Side-chain substitutions in a nanobody designed against RaiA

Target, the ribosome-associated translation inhibitor RaiA from Christiangramia (possibly a single domain): MLAQIQFVKIPTSEALTTYTQNKLKKLTDRFEMINSIDVYFKLENDPGGTGKICEIECSIPGTKVFAATSQHYYEHAVKIALAEIEKQLKKRKAVMMAH

Starting nanobody: QVQLVETGGGLVQAGGSLRLSCAASGNIFRFARMGWFRQAPGKQRELVAAIYTGGSTKYADSVKGRFTISRDNTKGSVYLQMNSLKPEDTAVYYCAAPGFGPGGLAYDYWGRGTQVTVSS

In silico complex, binder last:
């Protein structure tokens, strides 16, 4: 409802969806200014096996914050991308409260 | 809005070196990978090198061992170190990044390019 998870030209995964939804809930519980979250899972074949891509777009009042990463495992990509989103949200929250 | 700006091109003698830089406006953390492409006159644009946030790199066979791609997340920049340059490396070099969201893996953002000319 607040969040959408899409598997872009790759098979869906119920386990990954559930894992990701749980992580997104923790984020939305901490940051009330989030309007919506879009998550995209992609796969690129690369020689190092790090082609498991997670992209996260988080809409907040007046702007959007983005993170994307390519890792060996989708769950790891989710954790890294969300950590970067959280960092950006903390920065935006501090700016909003300074006024 | 994403802007990519290449610098570092120029004229160099065969056997020489150049270092190309690509500055990404905004937040480089929105890109899971970035690439360098080149296009010589009358030829199709080709991937030269790509770098992934997980640490992997990919190179065209024609540049392996001579070119090195790297990424500096602090500066928001991607580099292409080009050593042992040959006349056939002469081309316009483009920095590129993928589009975000449902469009798949296509490279949607492109710089204007920087000319590299290798004289014999």
């Amino acid at each position: 409802m607040l969040a959408q998870i899409q598997f872009v030209k790759i098979p869906t995964s119920e386990a990954l969806t559930t894992y990701t939804q749980n992580k997104l809930k923790k984020l939305t519980d901490r940051f009330e200014m989030i309007n919506s979250i879009d998550v995209y899972f992609k796969l690129e074949n690369d020689p190092g096996g790090t082609g498991k891509i997670c992209e996260i777009e988080c809409s907040i009042p007046g702007t959007k914050v983005f993170a994307a990463t390519s890792q060996h495992y989708y769950e790891h990509a989710v954790k890294i991308a969300l950590a970067e989103i959280e960092k950006q949200l903390k920065k935006r929250k501090a700016v909003m409260m300074a006024h | 809005q994403v802007q990519l700006v290449e610098t570092g091109g120029g004229l160099v003698q065969a056997g020489g070196s150049l270092r190309l830089s690509c500055a990404a406006s905004g937040n480089i953390f929105r890109f899971a990978r970035m690439g360098w492409f080149r296009q010589a006159p009358g030829k199709q644009r080709e991937l030269v090198a790509a770098i992934y946030t997980g640490g992997s790199t990919k190179y065209a066979d024609s540049v392996k061992g001579r070119f090195t791609i790297s990424r500096d997340n602090t500066k928001g920049s991607v580099y292409l170190q080009m050593n042992s340059l040959k006349p056939e490396d002469t081309a316009v070099y483009y920095c590129a990044a993928p589009g975000f969201g449902p469009g798949g893996l296509a490279y949607d953002y492109w710089g204007r390019g920087t000319q590299v000319t290798v004289s014999s």

The site lay mainly on the target's β-strands. It combined aromatic and aliphatic residues (Tyr40, Ile53, Phe66, Ala68) with charged ones (Lys42, Glu55 and the loop residue Glu44), and was bordered by helical Glu84 and Gln88. The nanobody's CDR1 lay along Phe66 to Ser70, CDR2 near Glu44 and Ser70, and CDR3 across Tyr40, Lys42 and Glu55.

Nothing here was measured: the structures were computed, and every effect on binding reflects a prediction model's assessment of the interface. Numbering is sequential along each chain and follows no antibody scheme. All substitutions were in the nanobody, and each design was compared with the reference, the best design up to that point.

1. Arginine 30 to tyrosine in CDR1, with glycine 99 to leucine in CDR3, was expected to reduce affinity. Tyr30 lay against target Phe66 as the arginine had, while Leu99 only grazed target Lys42. Nanobody Leu105 lost contact with target Glu44, but neither substitution could be singled out as the cause.

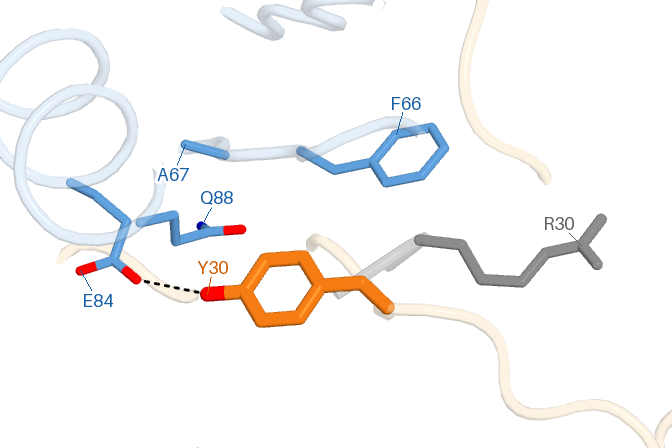
Arginine 30 to tyrosine near target Phe66 and Glu84, with the old binder overlaid on the new pose (old side chain gray, new orange, target blue). In every panel, a dashed line is a polar contact in that particular model; the text follows the consensus of the predictions, so the two can differ.

2. Asparagine 27 to glycine in CDR1, with arginine 30 to tyrosine, left predicted affinity about unchanged. Gly27 gave up the hydrogen bond to target Gln88, and nanobody Phe29 lost its backbone bond to target Ala68. New CDR2 contacts with target Pro47 and Gly48 may have compensated. The starting design remained the reference.

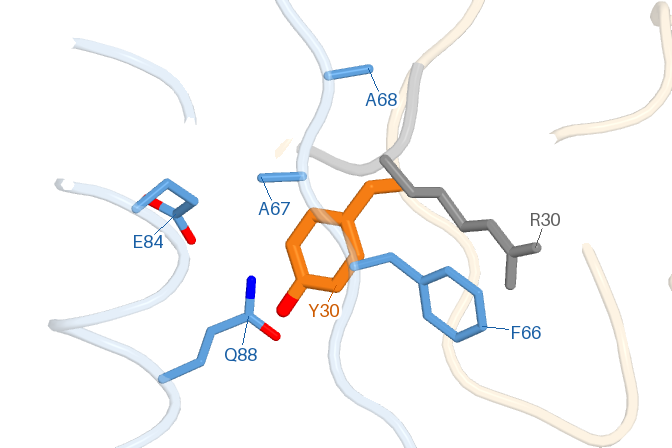
Arginine 30 to tyrosine beside target Phe66, Glu84 and Gln88.

3. With asparagine 27 to tryptophan and tyrosine 52 to glutamate in CDR2, the design was far less likely to bind, by the model. No reliable pose emerged. Tyr52 had sat against target Glu44 and Asp46, so a glutamate there might be repelled, though the bulky Trp27 could also have been responsible.

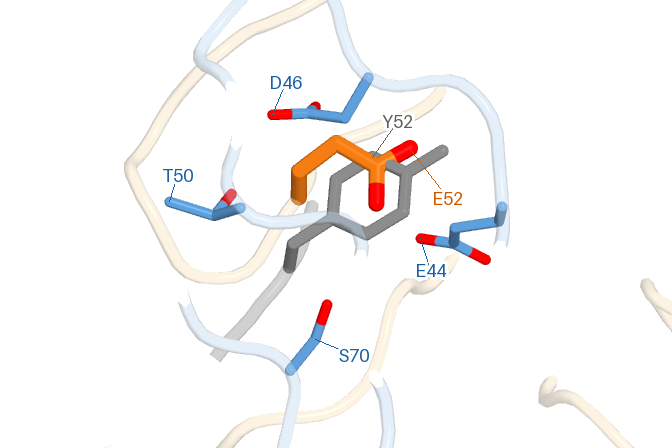
Tyrosine 52 to glutamate with target Glu44, Asp46 and Ser70.

4. Glycine 99 to tyrosine, alone, was expected to reduce affinity. Tyr99 gained a backbone hydrogen bond to target Lys42, but nanobody Gly54 lost its backbone pairing with target Ser70. The ring found no target partner and may have acted indirectly, by reshaping the loops.

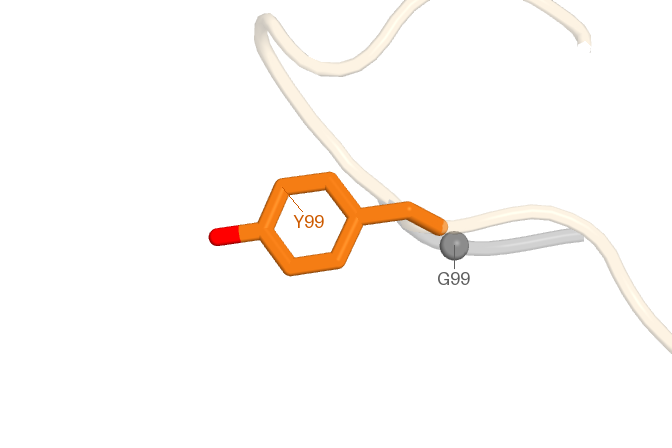
Glycine 99 to tyrosine, with no target residue near enough to draw.

5. Phenylalanine 100 to tyrosine and glycine 104 to arginine, both in CDR3, were expected to reduce affinity sharply. The model could not place the nanobody with confidence. Phe100 had nestled among target Tyr40, Glu55 and Phe66, and the Gly104 backbone had bonded to target Lys42. An added hydroxyl might not have fitted, or Arg104 might have repelled the lysine.

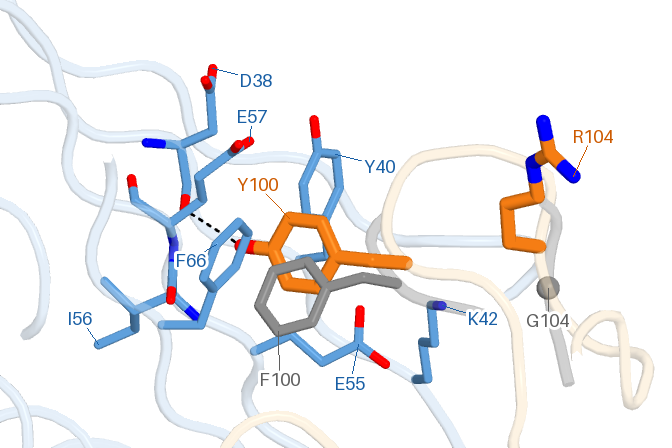
Phenylalanine 100 to tyrosine and glycine 104 to arginine, with target Tyr40, Lys42, Glu55 and Phe66.

6. Alanine 32 to leucine in CDR1, with phenylalanine 100 to leucine, was expected to enhance affinity. Leu32 met the same target residues as the alanine (Ile53, Ala68, Thr69 and Ser70), perhaps covering them more fully. Leu100 kept target Tyr40, Glu55 and Phe66, and nanobody Leu105 now reached target Ile53. Improved nonpolar packing may have outweighed the hydrogen bonds lost to target Ala68 and Thr69. This design became the reference.

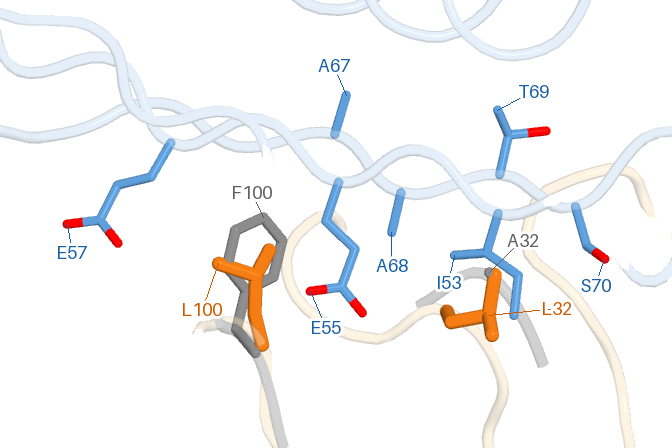
Alanine 32 to leucine and phenylalanine 100 to leucine, near target Ile53, Glu55 and Ala68.

7. Threonine 53 to serine in CDR2, with leucine 100 to arginine, made binding less likely, by the model. Ser53 bonded to target Glu44, whereas the threonine had bonded to the backbone of target Ala68. Arg100 retained only target Phe66 and formed no salt bridge with the nearby glutamates, suggesting that this spot rewarded packing more than charge.

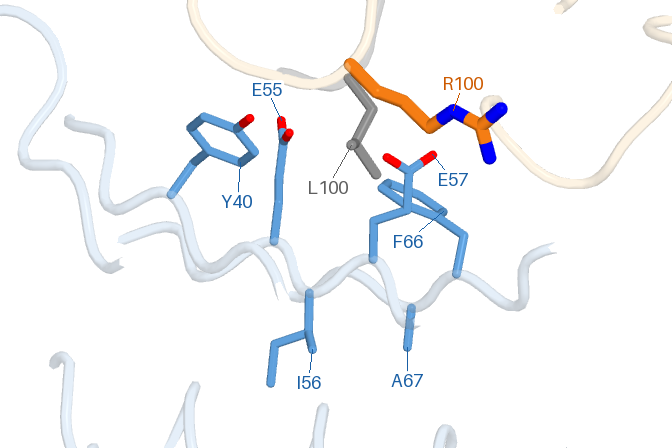
Leucine 100 to arginine among target Tyr40, Glu55, Glu57 and Phe66.

8. Leucine 32 to histidine, with glycine 99 to leucine, was expected to reduce affinity. His32 kept the leucine's neighbours and hydrogen bonds to target Ala68 and Thr69 returned, but nanobody Leu105 left target Ile53. A polar ring may have suited this patch poorly, although Leu99, again on the fringe, could have contributed.

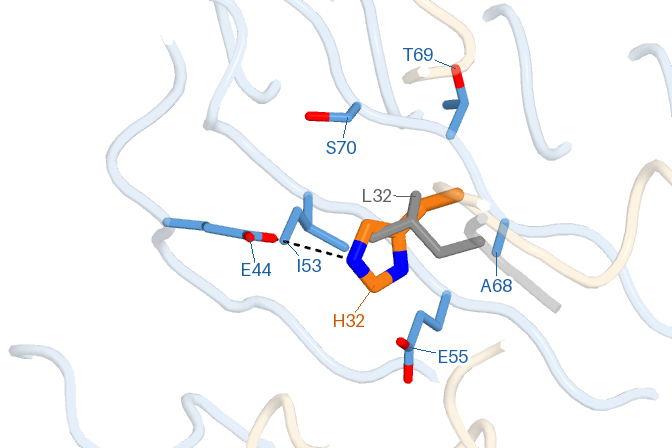
Leucine 32 to histidine against target Ile53, Ala68, Thr69 and Ser70.

9. After asparagine 27 to histidine and phenylalanine 29 to tryptophan, the design was less likely to bind, by the model. His27 lost the hydrogen bond to target Gln88. Trp29 reached target Ala67 and Ile80 and restored the backbone bond to Ala68, but both positions let go of target Phe66. The larger rings apparently gave up more than they gained.

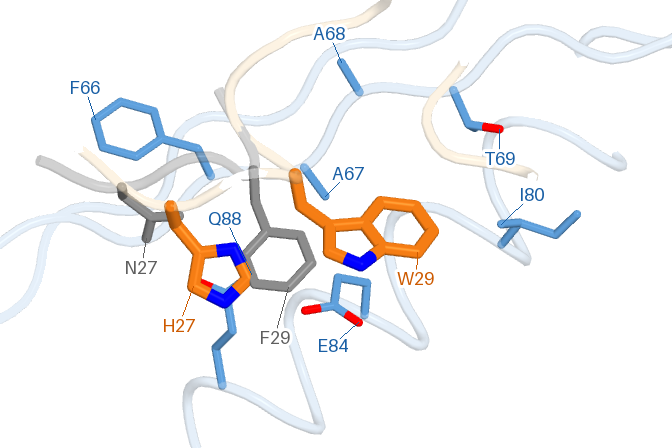
Asparagine 27 to histidine and phenylalanine 29 to tryptophan, near target Phe66, Ile80, Glu84 and Gln88.

10. Glycine 99 to asparagine was expected to enhance affinity. Like the glycine, Asn99 only brushed target Lys42 and Glu55, so the contacts did not explain the gain. A small polar side chain may have steadied CDR3. The design became the new reference.

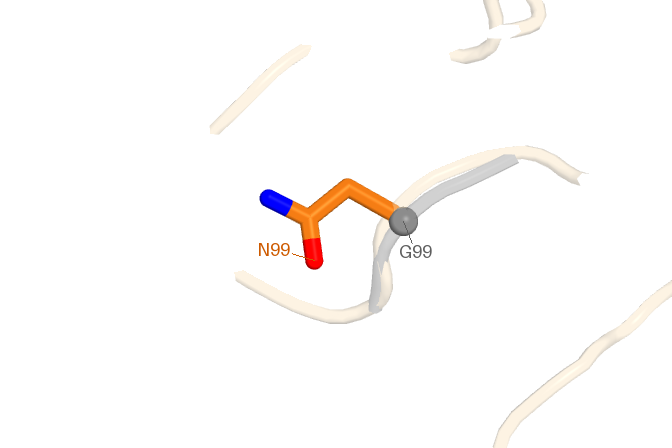
Glycine 99 to asparagine, with no target residue within drawing range.

11. Tyrosine 52 to histidine was expected to reduce affinity. The tyrosine had hydrogen-bonded to target Glu44, whereas His52 made only glancing contact with it and with target Ser70. The shorter side chain probably could not span the gap.

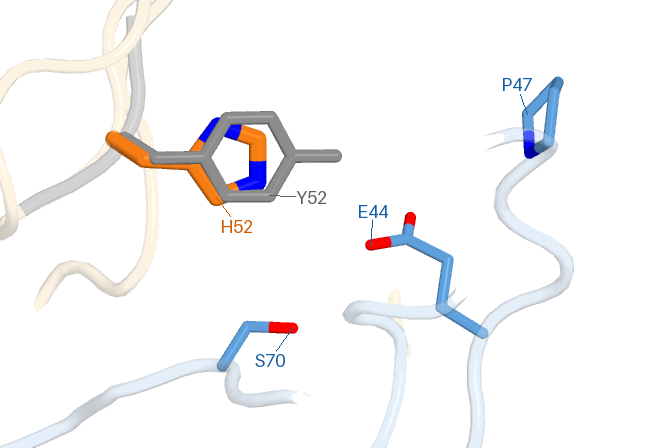
Tyrosine 52 to histidine near target Glu44, Pro47 and Ser70.

12. Tyrosine 52 to proline made binding far less likely, by the model. Pro52 held no lasting contact with the target, and nanobody Leu32 slipped off target Ser70. Proline cannot donate the hydrogen bond to target Glu44, and its constrained backbone may also have distorted CDR2.

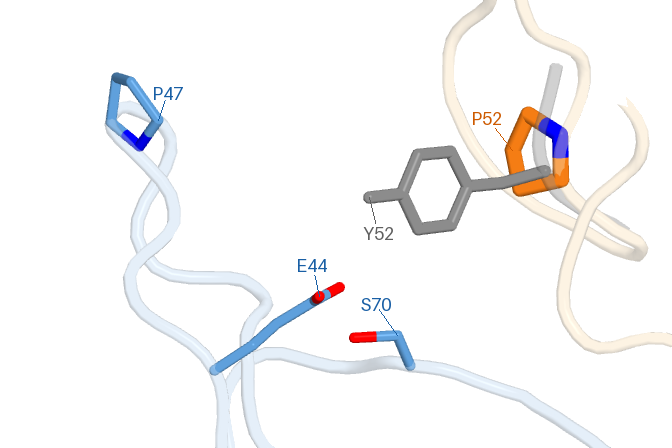
Tyrosine 52 to proline near target Glu44, Pro47 and Ser70.

13. Leucine 32 back to alanine, with leucine 100 to proline, was expected to reduce affinity greatly. The nanobody shifted, leaving Ala32 against only target Ala68 and Pro100 skimming target Glu55. Alanine had sat well in the starting design, which cast suspicion on the proline without isolating it.

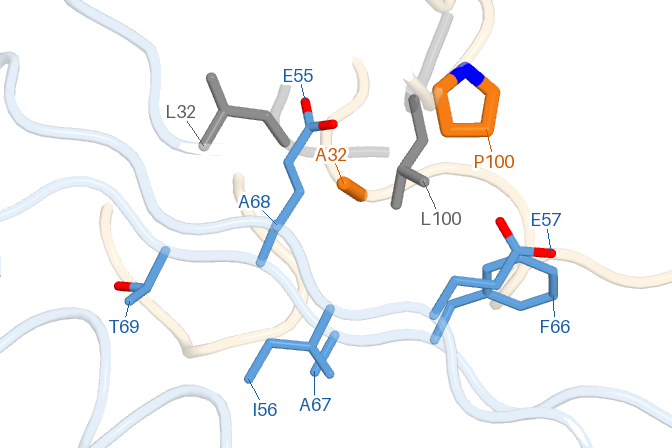
Leucine 32 to alanine and leucine 100 to proline, with target Glu55, Phe66 and Ala68.

14. With arginine 33 to valine in CDR1, the design was far less likely to bind, by the model. No dependable pose was found. Arg33 had formed a salt bridge with target Glu44, which a short, uncharged valine cannot do, so that ion pair was probably an anchor.

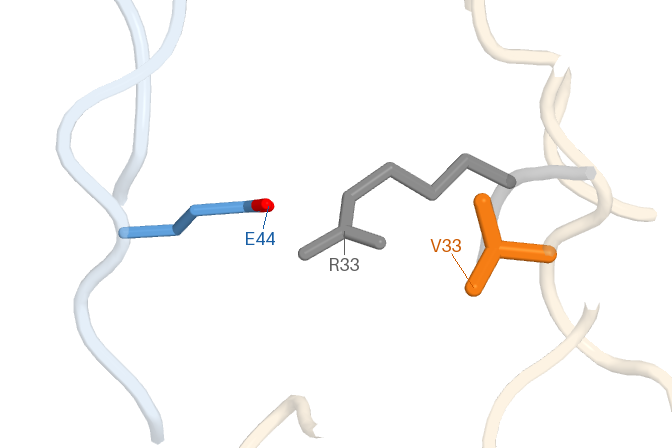
Arginine 33 to valine beside target Glu44.

15. Leucine 32 to valine, with threonine 53 to serine, was expected to enhance affinity. Val32 covered the same target patch as the leucine, and Ser53 kept the threonine's bond to the backbone of target Ala68. The unchanged contacts offered no explanation, though slightly smaller side chains may have fitted more comfortably. Both were carried into the new reference.

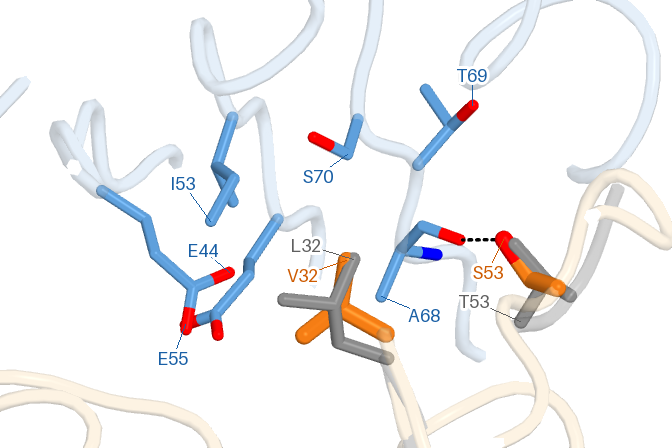
Leucine 32 to valine and threonine 53 to serine, with target Ile53, Ala68, Thr69 and Ser70.

16. Asparagine 27 to phenylalanine, with serine 53 to isoleucine, was expected to reduce affinity steeply. Neither new side chain could hydrogen-bond, and the links to target Gln88 and Ala68 vanished as the nanobody moved. Its Phe29 also lost target Ala68, Glu84 and Gln88. A new salt bridge from nanobody Arg30 to target Glu84 evidently did not compensate.

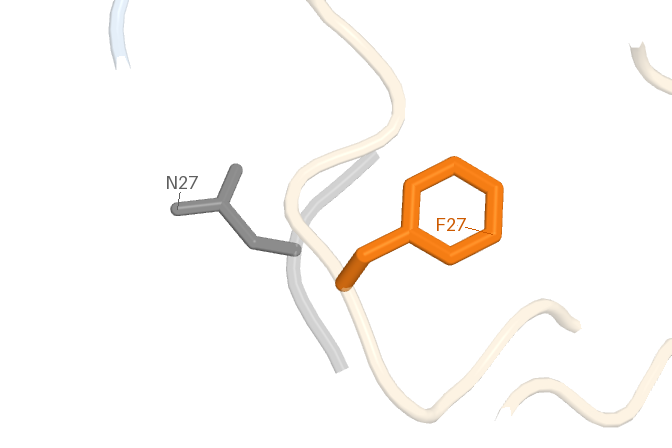
Asparagine 27 to phenylalanine, with the old binder overlaid on the new pose and no target residue near enough to draw.

17. Asparagine 99 to tyrosine, with glycine 103 to arginine in CDR3, left the design about as likely to bind, by the model. Both positions bonded to target Lys42 through the backbone before and after, which may explain the tolerance, although nanobody Gly104 lost its own bond. Tyr99 had been unfavourable in design 4, so its effect seemed to depend on context. The reference stood.

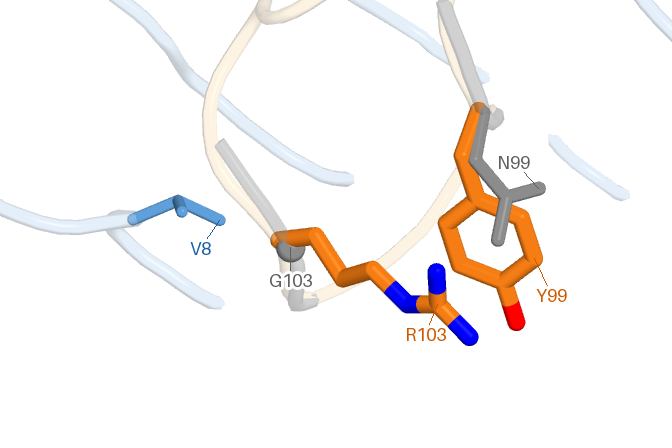
Asparagine 99 to tyrosine and glycine 103 to arginine, with target Val8.

Design 15 was the best overall, carrying Val32, Ser53, Asn99 and Leu100. Its interface was predicted with confidence, and it was far more likely to bind than the starting nanobody, by the model.

Final nanobody: QVQLVETGGGLVQAGGSLRLSCAASGNIFRFVRMGWFRQAPGKQRELVAAIYSGGSTKYADSVKGRFTISRDNTKGSVYLQMNSLKPEDTAVYYCAAPNLGPGGLAYDYWGRGTQVTVSS

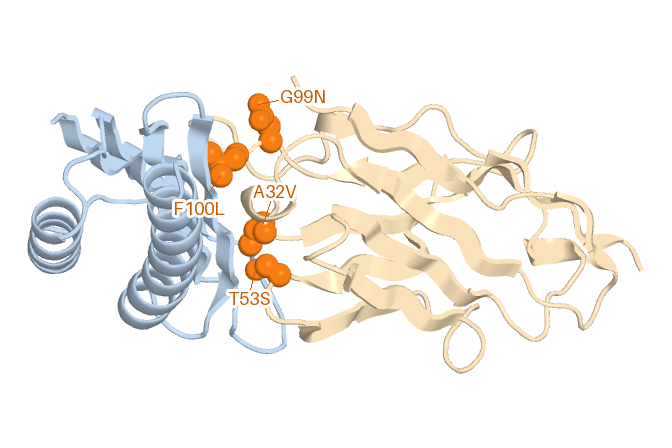
The final complex, with the target pale blue, the nanobody pale orange and the substituted side chains as orange spheres.

The predictions favoured a binder that engaged target Glu44 with both a positive charge (Arg33) and a long hydrogen-bond donor (Tyr52), since replacing either was costly. They favoured moderate aliphatic side chains at binder position 32, over target Ile53 and Ala68, and at position 100, against target Tyr40 and Glu55, although these gains came from paired substitutions. Small polar residues suited binder position 53, beside the target Ala68 backbone, and position 99, in a glycine-rich CDR3 whose backbone held target Lys42. Binder Asn27 and Phe29 suited the edge formed by target Gln88 and Glu84, though Asn27 was dispensable in one pairing.

The predictions argued against proline at binder position 52 and against losing the charge at 33. With less certainty, because each came with another substitution, they also disfavoured large rings at 27 and 29, glutamate at 52, isoleucine at 53, and arginine or proline at 100.